The target was a TlpA family protein disulfide reductase from Shewanella.

Target sequence: MSLAFSGNSLAAEAELTKAADFSLQDEAGNKLSLGDFKGKPLVLHFWATWCPYCKKLQPGLDKLRLANVATDLQMLAISFNEDEGAMPSQTLKERGIGINTVINGESAARAYGVQGTPTTVFINRSGEIVWQTKISDPNSPELARAVAFILQKE

Starting nanobody binder sequence: EVQLVESGGGLVQPGGSLTLSCAASGFTSRPIRMAWYRQAPGKKRELVAGIVSDGDITYMDSVKGRFTISRDNAKNSVYLQMNSLRAEDTAVYYCATKYQRDGRLYQVWGQGTLVTVSS

Predicted starting complex, target first:
């Protein structure tokens, strides 16, 4: 995937990919779907409790969430490829990470072409994927730039 | 190709001890995670203990304080020290590993080693 910041004279066919639908539950059984985020900028964090690079990245994503609490930015973690009995929500709580997570996200990972962890997907207000990255560096400036981009209003 | 070879299973009396070993070969880089699973007859395979490349360790509740997982990075090997064994620990124990190659996640299983705890 490339970042599609359209605006050049040859951009007539530069269409972004629509974010794939999902319907998943958190550990408490509360359902969340892509439609619950309609019209809002959304960051998806595909992860697993056993993933050390996910653990490294998560404080950086949480910092971006906290820096944007006055906006309508949404972040949702999607846990997948877990062992039976894993407790992803409790794991994030124990790590001090305030990002909500849904579980059993294998179908969503497949629909988004996620092959490994971590994978972070940035979705604009029109429900289009702007960027998908495997970056695990919590201080990467590209993460902050992607958040700023999807926050833009039309 | 990645291969896992378990050893150390056998018959032991309750309260006894065994050490399981798992040797991994065929990697071009270290695995993300190495783990022991077990499967008793008629039951689902369950995680017993796992050790992540950053050193994080997980145990299932029923084995905490009795089992110890450890790793020798130079040998690409993982060990499970099992103490205070009980009849309910009887199972086939499998070594498994997770790794990423070309950005894709893989999981590989060994053939298993039988542990029988019986008087």
């Amino acid at each position: 995937m490339s970042l599609a910041f359209s605006g050049n004279s040859l951009a007539a066919e530069a269409e972004l990919t629509k974010a794939a639908d999902f319907s998943l539950q958190d550990e408490a059984g509360n359902k969340l779907s892509l439609g619950d985020f309609k019209g809002k900028p959304l960051v998806l964090h595909f992860w697993a409790t056993w993933c050390p690079y996910c653990k490294k990245l998560q404080p950086g994503l949480d910092k971006l969430r906290l820096a944007n609490v006055a906006t309508d930015l949404q972040m949702l973690a999607i846990s997948f490829n877990e062992d039976e009995g894993a407790m992803p929500s409790q794991t994030l709580k124990e790590r001090g990470i305030g990002i909500n997570t849904v579980i059993n996200g294998e179908s969503a990972a497949r629909a988004y072409g996620v092959q490994g962890t971590p994978t972070t997907v940035f979705i604009n207000r029109s429900g289009e994927i702007v960027w998908q990255t495997k970056i695990s560096d919590p201080n990467s400036p590209e993460l902050a730039r992607a958040v700023a981009f999807i926050l833009q209003k039309e | 190709e990645v291969q896992l070879v378990e050893s150390g299973g056998g018959l032991v009396q309750p309260g006894g001890s065994l050490t399981l070993s798992c040797a991994a070969s065929g990697f071009t880089s270290r695995p993300i995670r190495m783990a022991w699973y077990r499967q008793a007859p008629g039951k689902k395979r369950e995680l017993v203990a796992g050790i992540v490349s950053d050193g994080d360790i997980t145990y299932m509740d029923s084995v905490k304080g009795r089992f110890t997982i450890s790793r020798d990075n130079a040998k690409n090997s993982v060990y499970l020290q099992m103490n205070s064994l009980r009849a309910e620990d009887t199972a086939v124990y499998y070594c498994a590993t997770k790794y990423q190659r070309d950005g894709r996640l893989y999981q590989v299983w060994g053939q298993g080693t039988l542990v029988t705890v019986s008087s």

All structures and effects on binding described here came from computation rather than measurement.

In the first trial, the binder mutation p.Lys98Phe greatly decreased predicted affinity for the target. In the starting design, Lys98 of CDR3 lay against target Trp50 and formed a hydrogen bond with target Asn81. The variant could not be placed reliably on the target, so its contacts were unknown. A rigid ring may have fitted poorly in a space suited to a long, flexible, amine-tipped side chain. The starting design remained the parent sequence, the best design so far and the basis for the next trial.

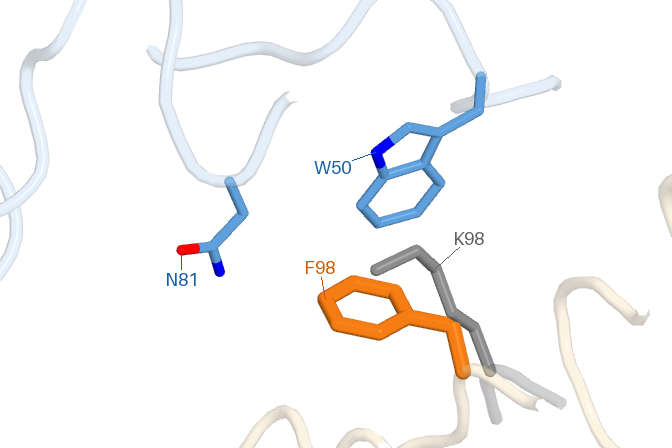
Close-up of p.Lys98Phe, with the old side chain in gray, the new one in orange, and target Trp50 and Asn81 in blue. Only one of the repeated predictions is pictured each time, with dashes for its possible hydrogen bonds; the description keeps to bonds found in a majority of the models.

The predicted effect of the CDR2 pair p.Val52Arg and p.Ser53Met on binding was strongly detrimental. Binder Val52 had rested against target Pro52, which binder Ser53 only grazed. No dependable binding arrangement emerged for the variant. The longer side chains may have crowded this helical part of the target, but neither could be blamed individually, and both were discarded.

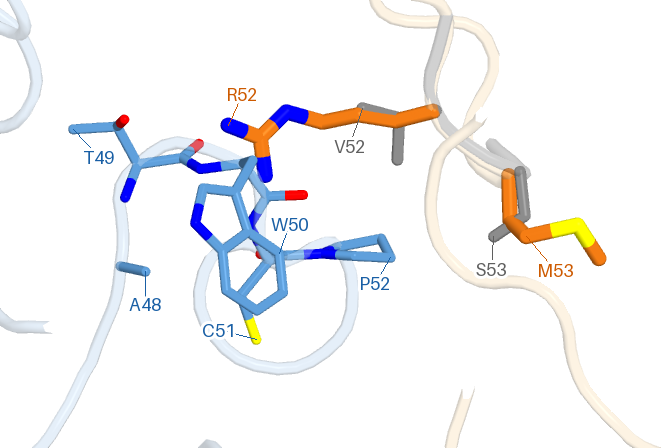
The p.Val52Arg and p.Ser53Met variant laid onto the parent's pose, beside target residues Ala48 to Pro52.

Together, p.Val52Thr in CDR2 and p.Leu105Asp in CDR3 strengthened modelled binding. Binder Thr52 gave up the contact with target Pro52 and only brushed target Trp50. Binder Asp105 lost the leucine's packing against Trp50 but kept the main-chain hydrogen bond to target Gln115. It also settled against target Gly116 and hydrogen-bonded to both the backbone and side chain of target Thr117, whose amide and hydroxyl plausibly suited a carboxylate. Elsewhere, binder Arg30 and the backbone of binder Pro31 engaged target Tyr53, while binder Lys98 lost its bond to target Asn81. The trial did not separate the mutations, and both entered the parent sequence.

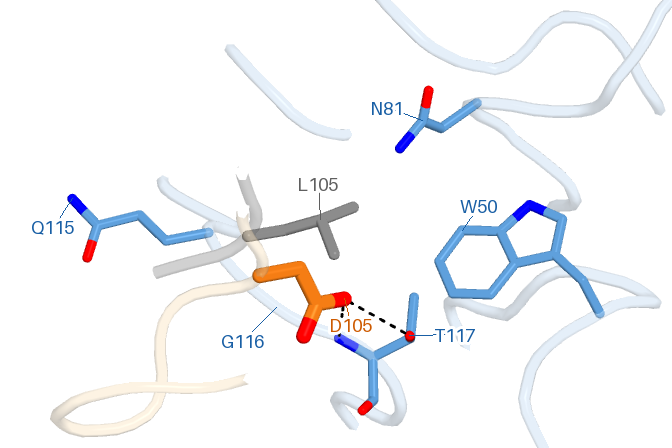
Close-up of p.Leu105Asp with target Trp50, Asn81, Gln115, Gly116 and Thr117.

Within this new parent sequence, p.Lys98Val sharply decreased computed affinity. Binder Lys98 had still leaned on target Trp50, whereas the valine variant could not be positioned with any certainty. Because the bond to target Asn81 was already absent, the result suggested that the lysine mattered for its reach or charge, both of which a short, branched side chain lacks. Lys98 was retained.

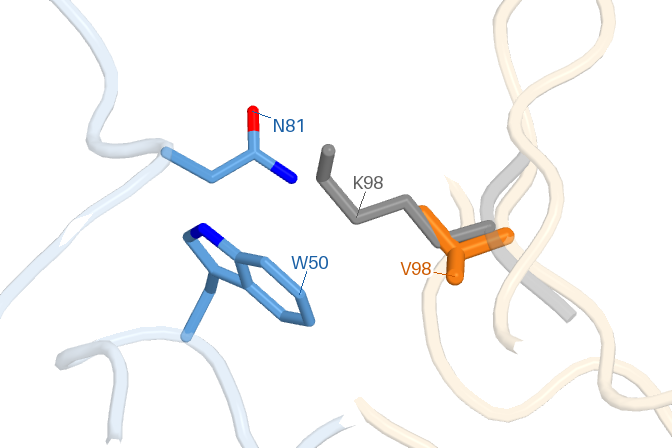
The p.Lys98Val variant laid onto the parent's pose, with target Trp50 and Asn81.

The effect of p.Arg104Gly in CDR3 on predicted binding was roughly neutral. Binder Arg104 had packed against and hydrogen-bonded to target Gln115, while glycine only skimmed target Gln115 and Gly116. Binder Gln100 gained a contact with target Tyr53 as binder Arg30 and Pro31 lost theirs. The arginine side chain therefore appeared dispensable, or its loss was offset, and the parent sequence stayed unchanged.

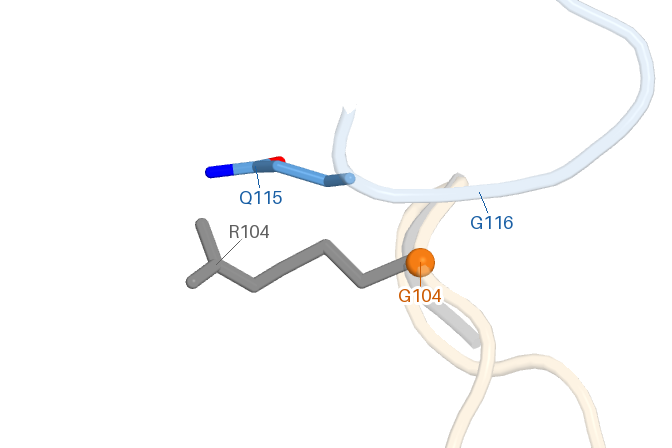
Close-up of p.Arg104Gly with target Gln115 and Gly116.

The CDR3 mutation p.Asp105Thr weakened modelled binding. Binder Thr105 kept the main-chain bond to target Gln115 and touched target Trp50, but lost the contact with target Gly116 and the hydrogen bonds to target Thr117. Target Tyr53 again exchanged binder Arg30 and Pro31 for Gln100. Since that exchange had also accompanied a neutral result, the missing Gly116 and Thr117 interactions were the likelier cause. Asp105 was kept.

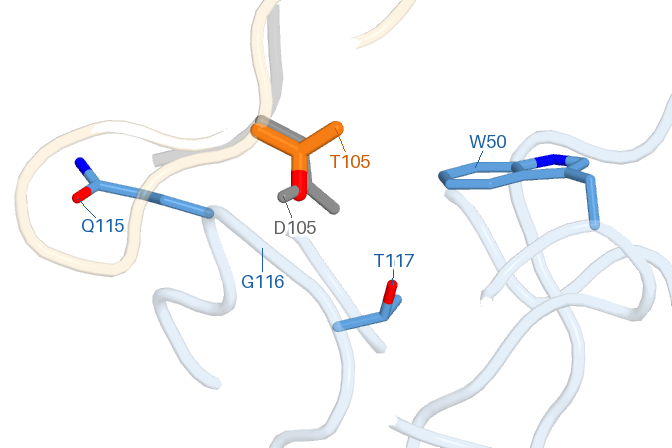
Close-up of p.Asp105Thr with target Trp50, Gln115, Gly116 and Thr117.

Combining p.Arg30Asn in CDR1 with p.Asp105Ile in CDR3 greatly decreased the binder's predicted affinity. Binder Arg30 had lain against and hydrogen-bonded to target Tyr53, but the shorter asparagine made no lasting contact, and the backbone bond from binder Pro31 to Tyr53 also disappeared. Binder Ile105 contacted target Trp50 and Gly116 and kept the main-chain bond to target Gln115, but its hydrocarbon side chain could not hydrogen-bond to target Thr117. Binder Lys98 regained its bond to target Asn81. Either mutation could have contributed to the decline, and neither was kept.

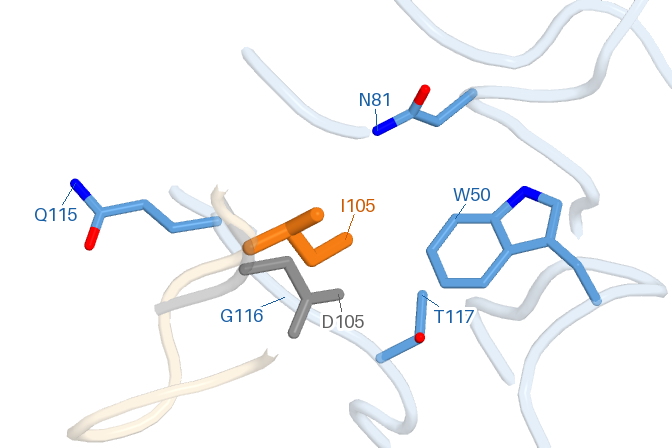
Close-up of p.Asp105Ile with target Trp50, Asn81, Gln115, Gly116 and Thr117.

The computed effect of p.Asp54Glu in CDR2 on binding was detrimental. Both acidic side chains rested against target Pro52, and the only contact lost was the backbone hydrogen bond between binder Pro31 and target Tyr53. The extra methylene may have shifted the binder against the helix, although the contacts gave little explanation. The parent sequence kept Asp54.

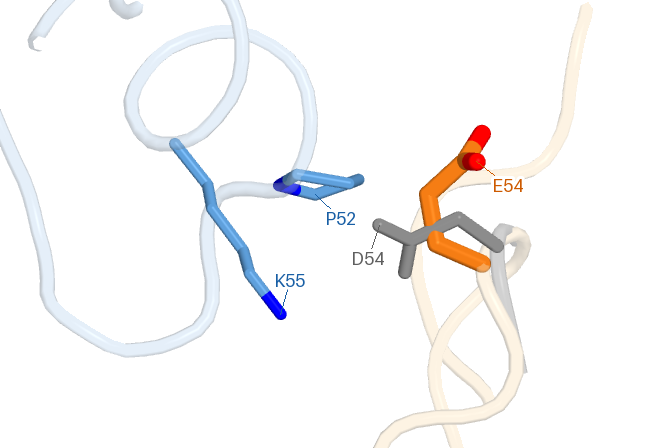
Close-up of p.Asp54Glu with target Pro52 and Lys55.

The CDR1 mutation p.Pro31Ile strengthened predicted binding. Binder Ile31 made the same backbone hydrogen bond to target Tyr53 as the proline had, so the contacts did not account for the gain. Removing the proline ring may have let the loop adopt a more favorable shape. The mutation was carried into the parent sequence.

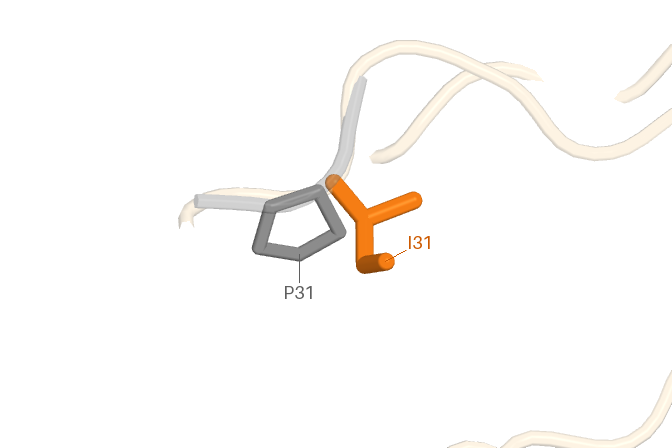
Close-up of p.Pro31Ile, with no target residue near enough to be drawn.

Within CDR2, p.Ser53Phe decreased the binder's expected affinity. Binder Ser53 had made only glancing contact with target Pro52 and Tyr53, and phenylalanine merely grazed Tyr53. Binder Arg30 gained a hydrogen bond to that tyrosine, but binder Ile31 lost its backbone bond to it and binder Asp54 came away from target Pro52. The bulky ring seemed to disturb its neighbors without adding useful packing, and it was not adopted.

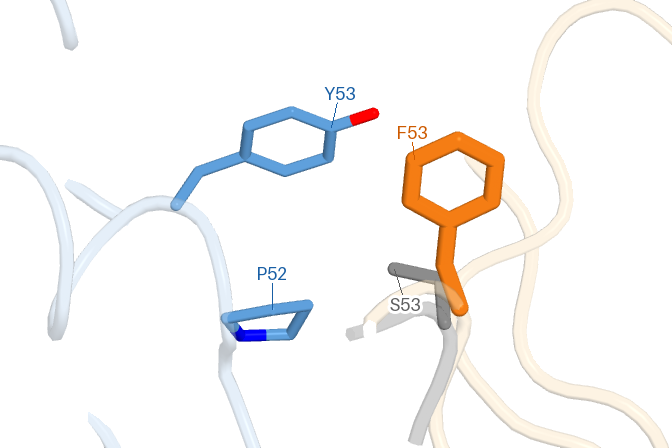
Close-up of p.Ser53Phe with target Pro52 and Tyr53.

The predicted effect of p.Lys98Phe, now made in the updated parent sequence, was strongly detrimental. Binder Lys98 had remained against target Trp50, and the variant once more yielded no reliable complex. The intervening mutations had apparently not made an aromatic ring acceptable here, and the lysine stayed.

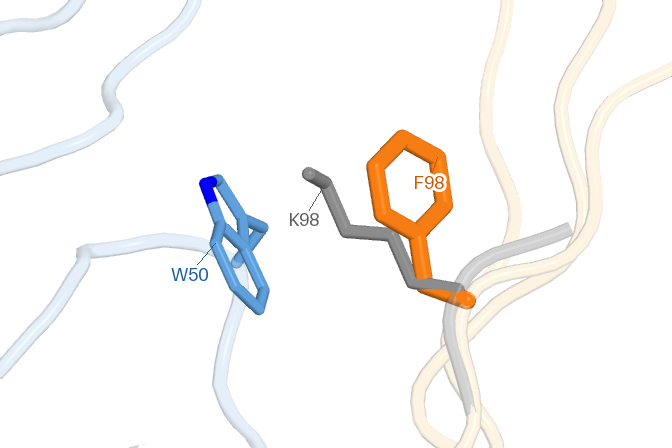
Close-up of p.Lys98Phe with target Trp50.

The CDR3 mutation p.Asp102Glu left modelled binding essentially as it was. Binder Asp102 had only a marginal contact with target Lys134, and glutamate had no persistent partner on the target. This was consistent with a peripheral position that tolerated a longer side chain of the same charge. The parent sequence was unchanged.

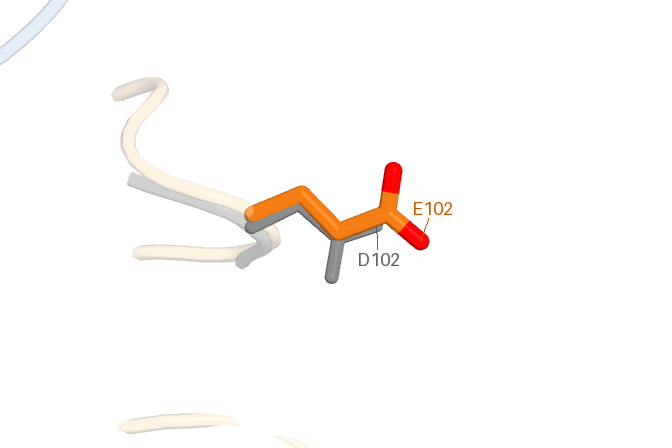
Close-up of p.Asp102Glu, with no target residue within drawing distance.

Within CDR1, p.Ile32Leu increased the binder's predicted affinity. Binder Ile32 had contacted target Trp50, Pro52 and Tyr53, whereas leucine lay against only Pro52 and Tyr53. Binder framework residue Tyr37 gained packing against target Asp83, and binder Ile31 lost its backbone bond to target Tyr53. Moving the side-chain branch away from the backbone may have improved the hydrophobic fit against the helix, though the mixed contact changes did not establish this. Leu32 joined the parent sequence.

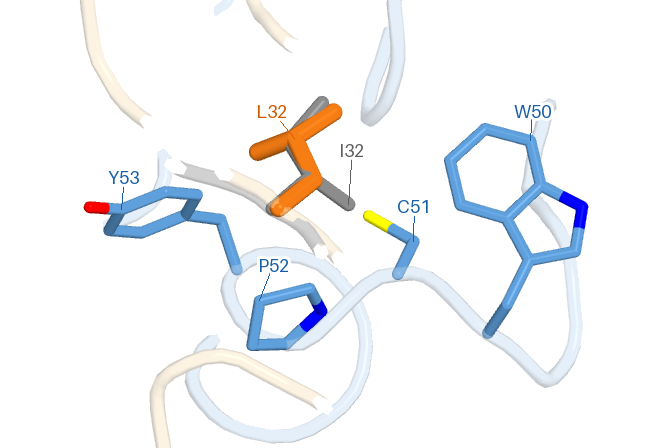
Close-up of p.Ile32Leu with target Trp50, Cys51, Pro52 and Tyr53.

The joint effect of p.Arg33Asn in CDR1 and p.Thr52Asn in CDR2 on computed binding was strongly detrimental. Binder Arg33 had stretched along target Trp50 and formed a salt bridge with target Asp83. The short, neutral Asn33 lost that bridge and scarcely reached Trp50, while binder Asn52 packed against the tryptophan more fully than threonine had. Loss of the arginine's interactions was a plausible cause, but the mutations were not tested separately. Both were discarded.

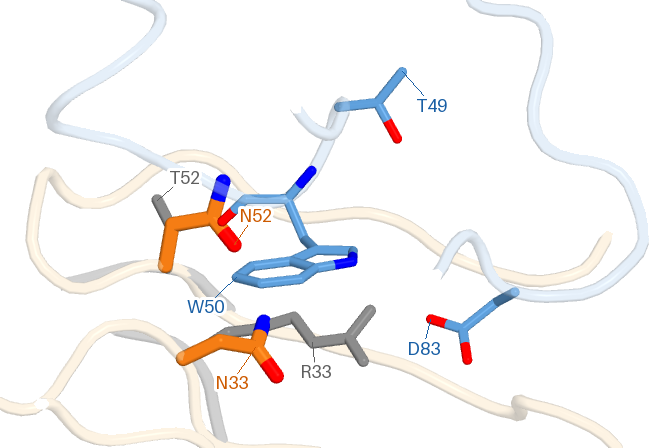
Close-up of p.Arg33Asn and p.Thr52Asn with target Thr49, Trp50 and Asp83.

The CDR3 mutation p.Asp105Ile, made alone, greatly weakened predicted binding. Isoleucine kept the main-chain bond to target Gln115 and the contact with target Gly116, and added packing against target Trp50, but the hydrogen bonds to target Thr117 vanished. The returning bond between binder Lys98 and target Asn81 did not compensate. This mutation was thus sufficient for a large predicted loss with binder Arg30 intact, supporting the inference that polar pairing with Thr117 mattered more here than hydrophobic contact. Asp105 was retained.

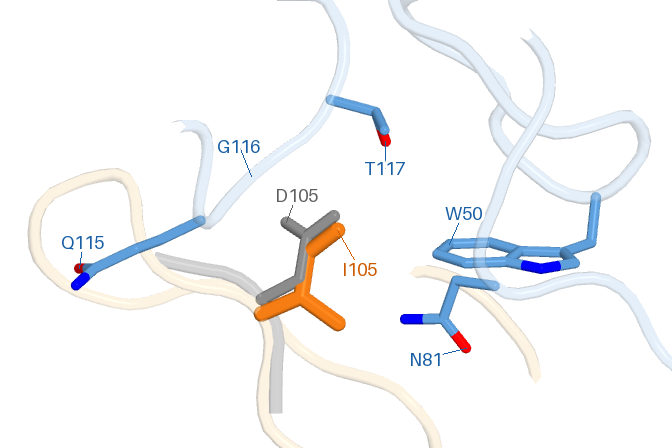
Close-up of p.Asp105Ile beside target Trp50, Asn81 and Gln115 to Thr117.

The best design overall carried p.Pro31Ile, p.Ile32Leu, p.Val52Thr and p.Leu105Asp. Its predicted binding was far better than that of the starting design, and its interface was modelled with confidence.

Final binder sequence: EVQLVESGGGLVQPGGSLTLSCAASGFTSRILRMAWYRQAPGKKRELVAGITSDGDITYMDSVKGRFTISRDNAKNSVYLQMNSLRAEDTAVYYCATKYQRDGRDYQVWGQGTLVTVSS

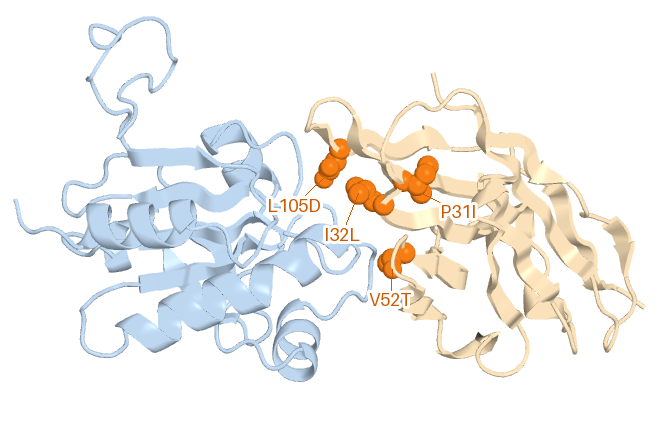
The whole final complex, with the target in pale blue, the binder in pale orange and the side chains that differ from the start as orange spheres.

Overall, the predictions favored a binder that paired polar groups with the target's loops and packed closely against its helix. The clearest preferences were for aspartate at binder position 105, bonding to target Thr117, and for a long, flexible lysine at position 98 beside target Trp50. Arginine at position 33, spanning target Trp50 and Asp83, also appeared important, although it was changed only in a pair. Near target Pro52 and Tyr53, the predictions favored leucine at binder position 32, isoleucine over proline at 31, a small serine at 53 and aspartate over glutamate at 54. Threonine at 52 was accommodated, but its own contribution was never isolated.

The modelled interface was completed by binder Arg30 against target Tyr53, binder Tyr37 and Leu47 around target Asp83, salt bridges from binder Asp54 and Asp56 to target Lys55, and binder Gln100 bonding to the backbone of target Thr117. Binder positions 102 and 104 tolerated the substitutions tried. The predictions disfavored phenylalanine or valine at 98, threonine and especially isoleucine at 105, and added bulk at 53 or 54, along with the paired changes that enlarged residues 52 and 53 or removed Arg33.